Biochemist: The target is a DUF4178 domain-containing protein from Pseudomonadota: MQIVLERGVDDIVFGMTEAELVTLLGEPDKVESDSEYGITRLFYYKRKLVLNIEDSNDSCLGWLEVHNHQARWLGLNPWTLAPDILLARLGHYLHDTYAVDDYGGMESYNFDRYWLELQYVLGDLSAFNFGVTYGADDRPLWPPR

The starting minibinder is: MSFDFDFDFDFLADLLDGGLSEFLFMVQDLFDKFSNDRDDGDMSPEDVREKIKEILKEAMRYSQRREEKRKERAAR

Folding the sequences together gives this model.
Amino acid sequence: MQIVLERGVDDIVFGMTEAELVTLLGEPDKVESDSEYGITRLFYYKRKLVLNIEDSNDSCLGWLEVHNHQARWLGLNPWTLAPDILLARLGHYLHDTYAVDDYGGMESYNFDRYWLELQYVLGDLSAFNFGVTYGADDRPLWPPR
Amino acid sequence: MSFDFDFDFDFLADLLDGGLSEFLFMVQDLFDKFSNDRDDGDMSPEDVREKIKEILKEAMRYSQRREEKRKERAAR
């Protein structure tokens, strides 16, 4: 399972519709809809993925949560890296810095320009979460398929 | 290191009924962590469940912040 920032995970690509995702992955194990914010969340338990379909982005995939601790980014496994090493590598790669949201036993490290969130629980990386980025006109920069 | 849903079905059902399904994978990771922790000694399944419930109470503030971020993204 390969994480590609700004693009997706493996053959899962930002800009895919729910129908395209179901064709690729099969039926999700659970679907949660939030009509107030126009978000549909597709849960894949065996893959340990959550996929957000966003009405504000033409009802396309715009946000991914990676809970699969076997996933890799640039040949590295983020779940096996020391937190300061992972954050430094991301900061160097993105030429950006992160903000921290601290909730006691839980922390989120956010590269907001890149819609990237690292969720930590009791000092261990739990989830690697990221979305499509936006251009100067506030339109999503859909990766090519 | 799969989470055994049959073993923890009642706890999982409470999570799903409470609208906490976004924490499903985090709960799985915590069960694995506490069940494999050799340095702190063995915890009973009930002790593990109570520890995770404590963490989930803190996670409710996190969930509220996550909802605010989703609102900000949706307003684009």
């Amino acid at each position: 399972m390969q994480i590609v920032l700004e693009r997706g995970v493996d053959d899962i690509v930002f800009g895919m519709t729910e129908a395209e995702l179901v064709t690729l992955l099969g039926e999700p194990d659970k679907v949660e809809s939030d009509s107030e914010y126009g978000i549909t969340r597709l849960f894949y338990y065996k893959r340990k993925l959550v996929l957000n379909i966003e009405d504000s982005n033409d009802s396309c995939l715009g946000w991914l949560e990676v809970h699969n601790h076997q996933a890799r980014w640039l040949g590295l496994n983020p779940w096996t890296l020391a937190p300061d090493i992972l954050l430094a590598r991301l900061g160097h790669y993105l030429h950006d810095t992160y903000a921290v949201d601290d909730y006691g036993g839980m922390e989120s490290y956010n590269f907001d320009r890149y819609w990237l969130e690292l969720q930590y629980v009791l000092g261990d990386l739990s989830a690697f979460n990221f979305g499509v980025t936006y251009g100067a006109d506030d339109r999503p920069l859909w990766p090519p398929r | 290191m799969s989470f055994d849903f049959d073993f923890d079905f009642d706890f999982l059902a409470d999570l799903l009924d409470g609208g906490l399904s976004e924490f499903l994978f985090m709960v799985q990771d915590l069960f694995d962590k506490f069940s494999n922790d050799r340095d702190d000694g063995d915890m009973s399944p009930e002790d593990v469940r109570e520890k995770i419930k404590e963490i989930l109470k803190e996670a409710m503030r996190y969930s509220q912040r996550r909802e605010e971020k989703r609102k900000e993204r949706a307003a684009r």

All structures and binding effects here are predictions, so experiments might show something different.

What does F25Y/R73D/R76K do to the binder?

Structural biologist: It is predicted to be strongly deleterious. Originally, binder Phe25 rests against target Tyr45, Lys48, Val50 and His67, while Arg73 and Arg76 pair with target Glu54 and Asp138. The variant cannot be placed reliably. Aspartate may repel Glu54, but the mutations' effects are inseparable. The start remains the working design.

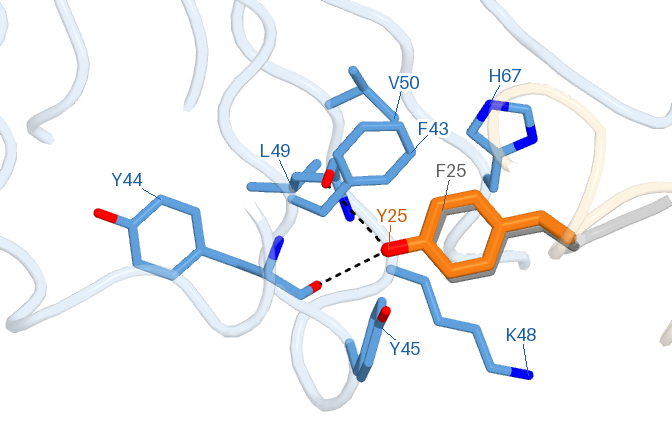
F25Y near target Tyr45, Val50 and His67, with the old side chain gray, the new one orange and target residues blue. Only one of the repeated predictions is pictured each time, with dashes for its possible hydrogen bonds; the description keeps to bonds found in a majority of the models.

Biochemist: What about F25H/K33L/R66T?

Structural biologist: This too is predicted to be strongly deleterious, and its position on the target is uncertain. Besides making the binder's ring at 25 more polar, it removes the charges that pair Lys33 with target Asp124 and Arg66 with target Glu65 and Glu117.

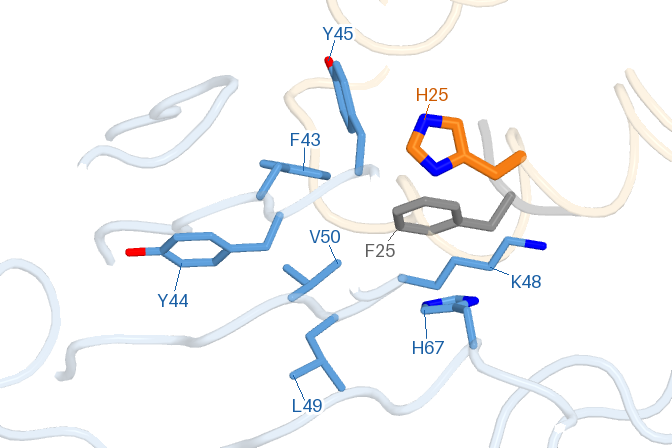
F25H overlaid on the earlier pose, near target Tyr45, Val50 and His67.

Biochemist: And F25N/E58D?

Structural biologist: The pair is predicted to be deleterious, with no dependable binding geometry. Asparagine lacks the ring that packs from binder helix 2, and aspartate may be too short to keep Glu58's hydrogen bond from helix 3 to the target's Gly105 backbone.

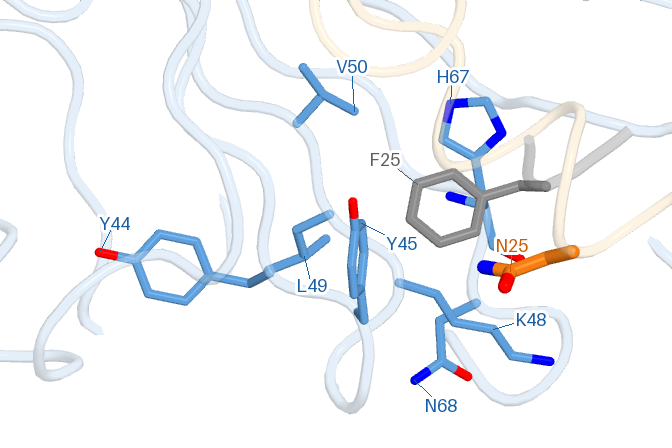
F25N overlaid on the earlier pose, near target Tyr45, Lys48 and His67.

Biochemist: How does E22F/K33Q/E58I fare?

Structural biologist: The predicted effect is deleterious. In the binder's loop, Phe22 only grazes the target. Gln33 reduces the salt bridge with target Asp124 to a hydrogen bond, and Ile58 trades the backbone bond for packing against target Tyr103. The added hydrophobic surface apparently fails to repay those polar losses.

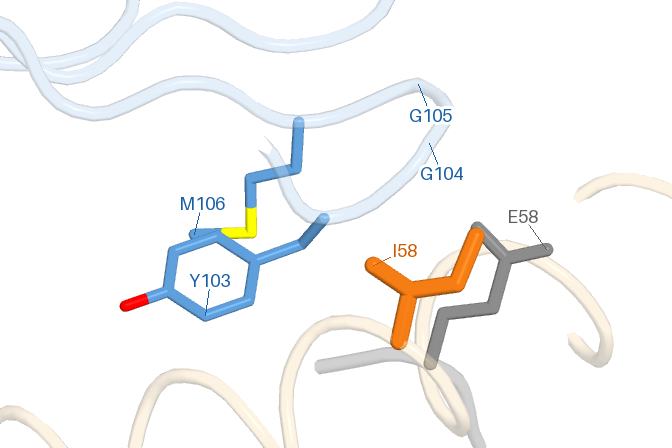
E58I beside target Tyr103 and Gly105.

Biochemist: What happens with E22S/R70E?

Structural biologist: It is predicted to be beneficial and becomes the working design. On binder helix 3, Arg70 sits near another positive charge, target Arg41. Glu70 forms a salt bridge there and still packs against target Ile39, though it approaches the target's negative Asp34. Position 22 makes little contact either way, so the charge reversal is the likelier cause.

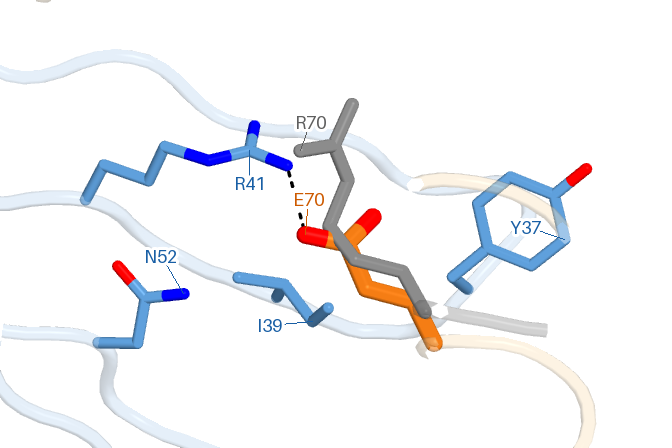
R70E beside target Ile39 and Arg41.

Biochemist: From there, what does G19I/D29S/E70R do?

Structural biologist: That variant is predicted to be deleterious. Binder Arg70 again faces target Arg41, and Ser29 loses aspartate's hydrogen bonds to target His69 and Ser126. Ile19 in the loop finds no lasting contact. This fits a preference for an acid at 70 without isolating it.

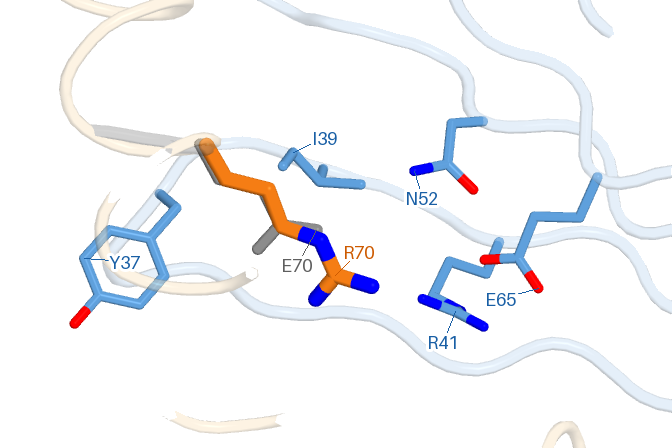
E70R beside target Ile39 and Arg41.

Biochemist: And F25Y/R73G?

Structural biologist: Together they are predicted to be deleterious. Binder Tyr25 keeps the ring's packing and adds hydrogen bonds to the backbone of target Tyr44 and Leu49. Gly73 is the more plausible culprit: it gives up arginine's salt bridge to target Glu54, packing against Trp115 and Tyr134, and backbone bonds to Gly62 and Val132.

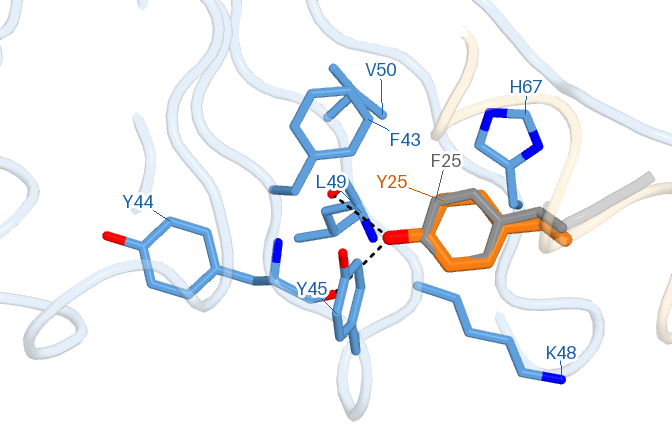
F25Y among target Tyr44, Tyr45, Leu49 and His67.

Biochemist: What comes of L20F/F25Q/E70S/A74I?

Structural biologist: It is predicted to be strongly deleterious. The binder shifts, and Phe20 from its loop occupies the patch Phe25 vacates. Ile74 gains packing against target Tyr37 and Ile39, but Ser70 offers target Arg41 only a hydrogen bond, and bonds to target Glu32 and His69 disappear. Refilling the aromatic site seems insufficient.

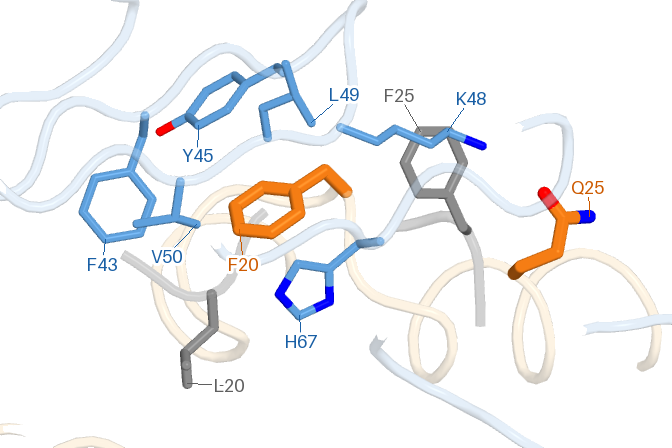
F25Q and L20F near target Phe43, Tyr45 and His67, with the old binder overlaid on the new pose.

Biochemist: How about M26F/R76K?

Structural biologist: A deleterious effect is predicted. Binder Lys76 preserves arginine's contacts with target Tyr134 and Asp138, which points suspicion at helix 2. There, Met26 lies against target Val121, whereas Phe26 meets His67, Gln119 and Ser126 instead. A flexible chain may fit better than a rigid ring.

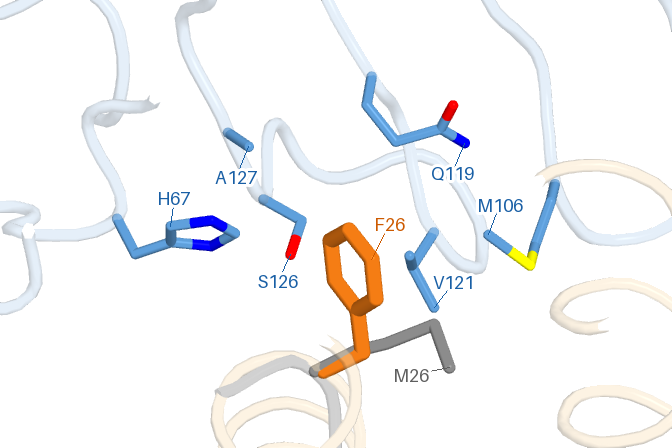
M26F among target His67, Gln119, Val121 and Ser126.

Biochemist: And L16I/L24Q/F25E/K71D?

Structural biologist: This set is predicted to be strongly deleterious, leaving no trustworthy pose. Binder Leu24 and Phe25 normally cover target Tyr45, and Lys71 touches target Tyr37, while Leu16 has no stable contact. Burying a charge in place of Phe25 is probably costly.

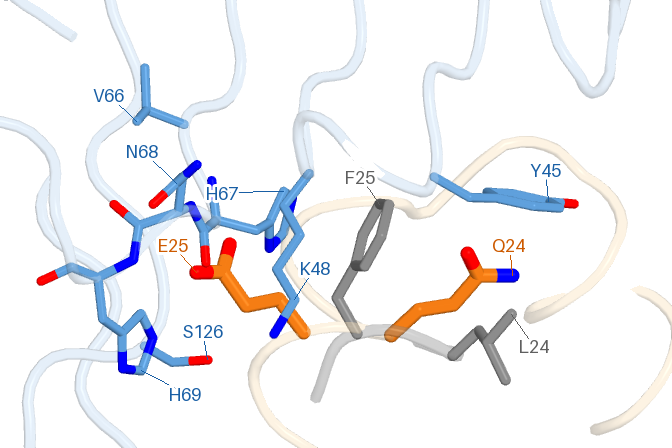
F25E and L24Q overlaid on the earlier pose, near target Tyr45, Lys48 and His67.

Biochemist: What does S21G/F34Y/R61W give?

Structural biologist: It is predicted to be deleterious. In the binder's loop, Ser21 bonds to target Lys30 and Glu32 and touches Phe43; glycine holds only Glu32, through its backbone. Trp61 loses arginine's hydrogen bond and most of its contact with target Tyr103. Tyr34 packs against target Leu122 as phenylalanine does, so it seems less responsible.

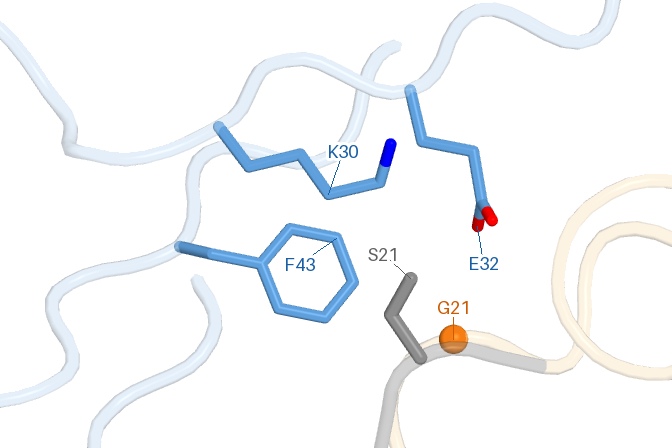
S21G beside target Lys30, Glu32 and Phe43.

Biochemist: What about I55V/R73L?

Structural biologist: These helix 3 mutations are predicted to be strongly deleterious. The smaller Val55 loses contact with target Gly105 and Leu122. Leu73 reaches target Trp63 but cannot reproduce arginine's salt bridge or hydrogen bonds. Either loss could matter.

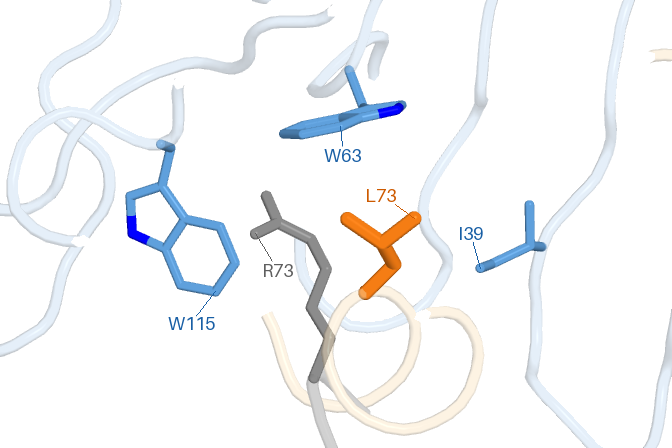
R73L near target Trp63 and Trp115, with the old binder overlaid on the new pose.

Biochemist: And S21K/I55Y/E70Q?

Structural biologist: The combination is predicted to be deleterious. Binder Tyr55 retains isoleucine's partners, but Lys21 loses the bonds to target Lys30 and Glu32, and Gln70 loses the salt bridge to target Arg41. New hydrogen bonds from binder Ser22 apparently do not compensate.

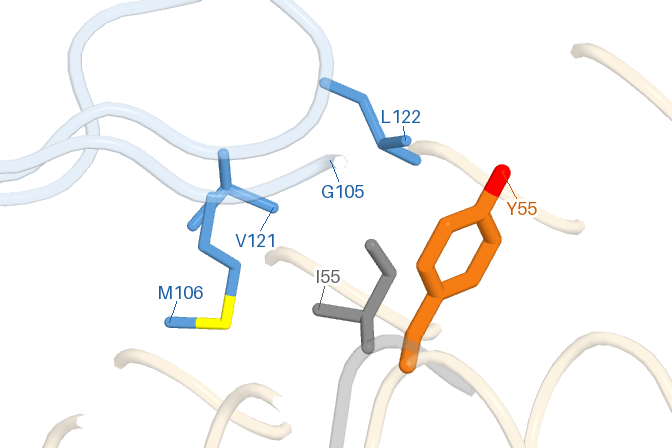
I55Y beside target Gly105 and Leu122.

Biochemist: How does L16Y/F25M/I55T turn out?

Structural biologist: Strongly deleterious, the prediction says. Without a credible pose, contacts cannot settle why. Methionine lacks binder Phe25's flat face, and threonine offers target Leu122 less hydrophobic surface than Ile55, so both packing sites may suffer.

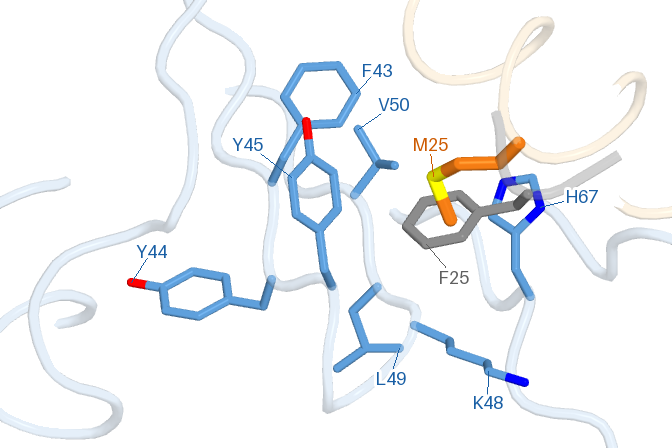
F25M near target Tyr45, Val50 and His67.

Biochemist: What about R61E/Q64E/K69R/K71A?

Structural biologist: It is predicted to be beneficial, and all four helix 3 mutations enter the working design. Arg69 keeps lysine's salt bridge to target Glu117 and exchanges links to Asp101 and Asn110 for packing against Trp63 and Trp115. Its flat guanidinium group may suit those rings, though its contribution is not isolated. Glu61 loses a hydrogen bond but still touches target Tyr103, Ala71 still meets target Tyr37, and position 64 stays unengaged.

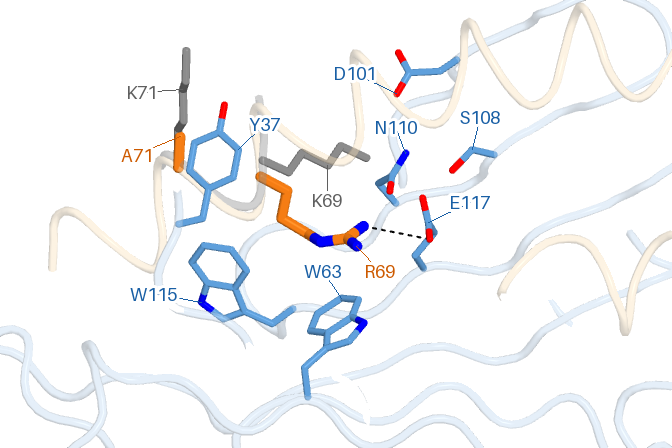
K69R and K71A near target Tyr37, Trp63, Trp115 and Glu117.

Biochemist: And G19P/F23E/L24R/F34L?

Structural biologist: This variant is also predicted to be beneficial and is carried forward. Binder Phe23 has no regular partner, whereas Glu23 hydrogen-bonds to target Gln119. Arg24 extends leucine's packing from target Tyr45 to Phe43, despite the nearby positive Lys30. Leu34 firms up a marginal contact with target Leu122, while Pro19 makes no lasting contact. The gain may be shared.

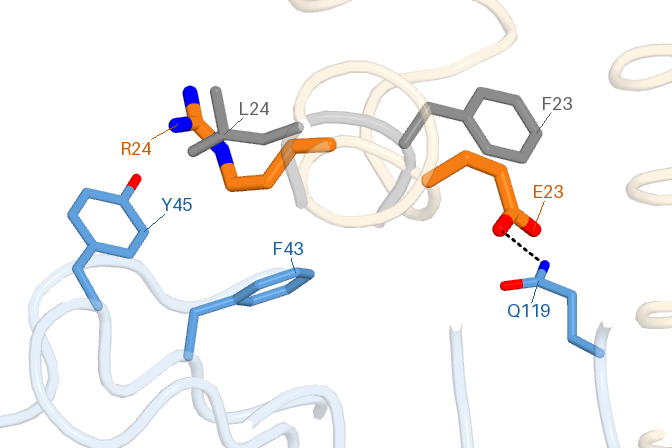
L24R and F23E near target Phe43, Tyr45 and Gln119.

Biochemist: What does N36R/K51T/E67K do?

Structural biologist: Its predicted effect is beneficial, making it the working design, but the contacts do not readily explain why. Binder position 36 remains unengaged, Thr51 touches target Leu122 as lysine does, and Lys67 loses contact with target Tyr37. Binder Glu70 gains a bond to target Asn52 and no longer sits near Asp34, yet binder Glu23 and Arg66 lose their links to target Gln119 and Glu65.

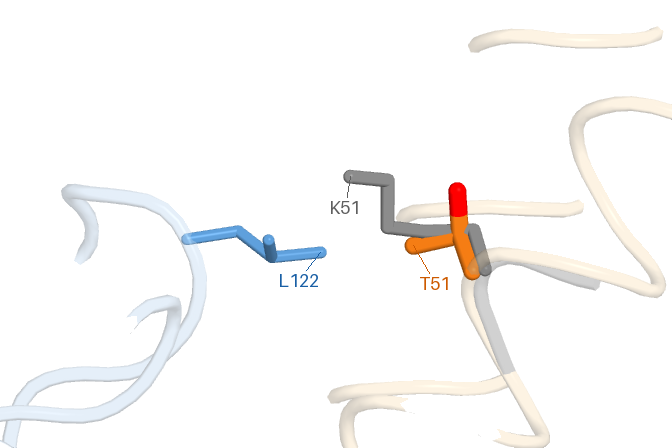
K51T beside target Leu122.

Biochemist: Which design is best overall?

Structural biologist: That last one, which is predicted to be far better than the start: MSFDFDFDFDFLADLLDGPLSSERFMVQDLFDKLSRDRDDGDMSPEDVRETIKEILKEAMEYSERRKEREAERAAR

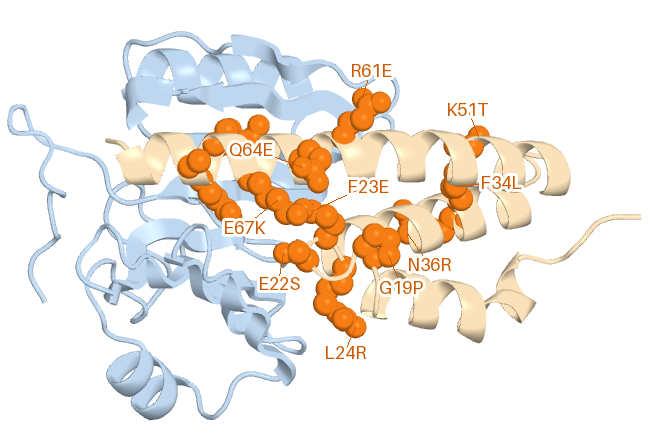
The final complex, with the target pale blue, the binder pale orange and side chains that differ from the start as orange spheres.

Biochemist: So what does this target want from a binder?

Structural biologist: The predictions favor hydrophobic packing supported by matched charges, although every variant changes several residues, so individual preferences are inferences.

On binder helix 2, they favor an aromatic ring at 25 against target Tyr45, Val50 and His67. Binder Met26, Leu30 and Leu34, with Ile55 from helix 3, cover the target's Met106, Val121 and Leu122. Around these, binder Ser21 and Asp29 supply hydrogen bonds, and Lys33 pairs with target Asp124.

Along helix 3, they favor Glu58 bonding to the target's backbone, Tyr62 against target Tyr103, an acid at 70 facing target Arg41, and arginines at 65, 69 and 73 for target Asp101, Glu117 and Glu54.

They argue against a non-aromatic or small polar residue at 25, replacing Arg73, shrinking Ile55, placing a positive charge at 70, or sacrificing salt bridges and hydrogen bonds merely to add hydrophobic bulk.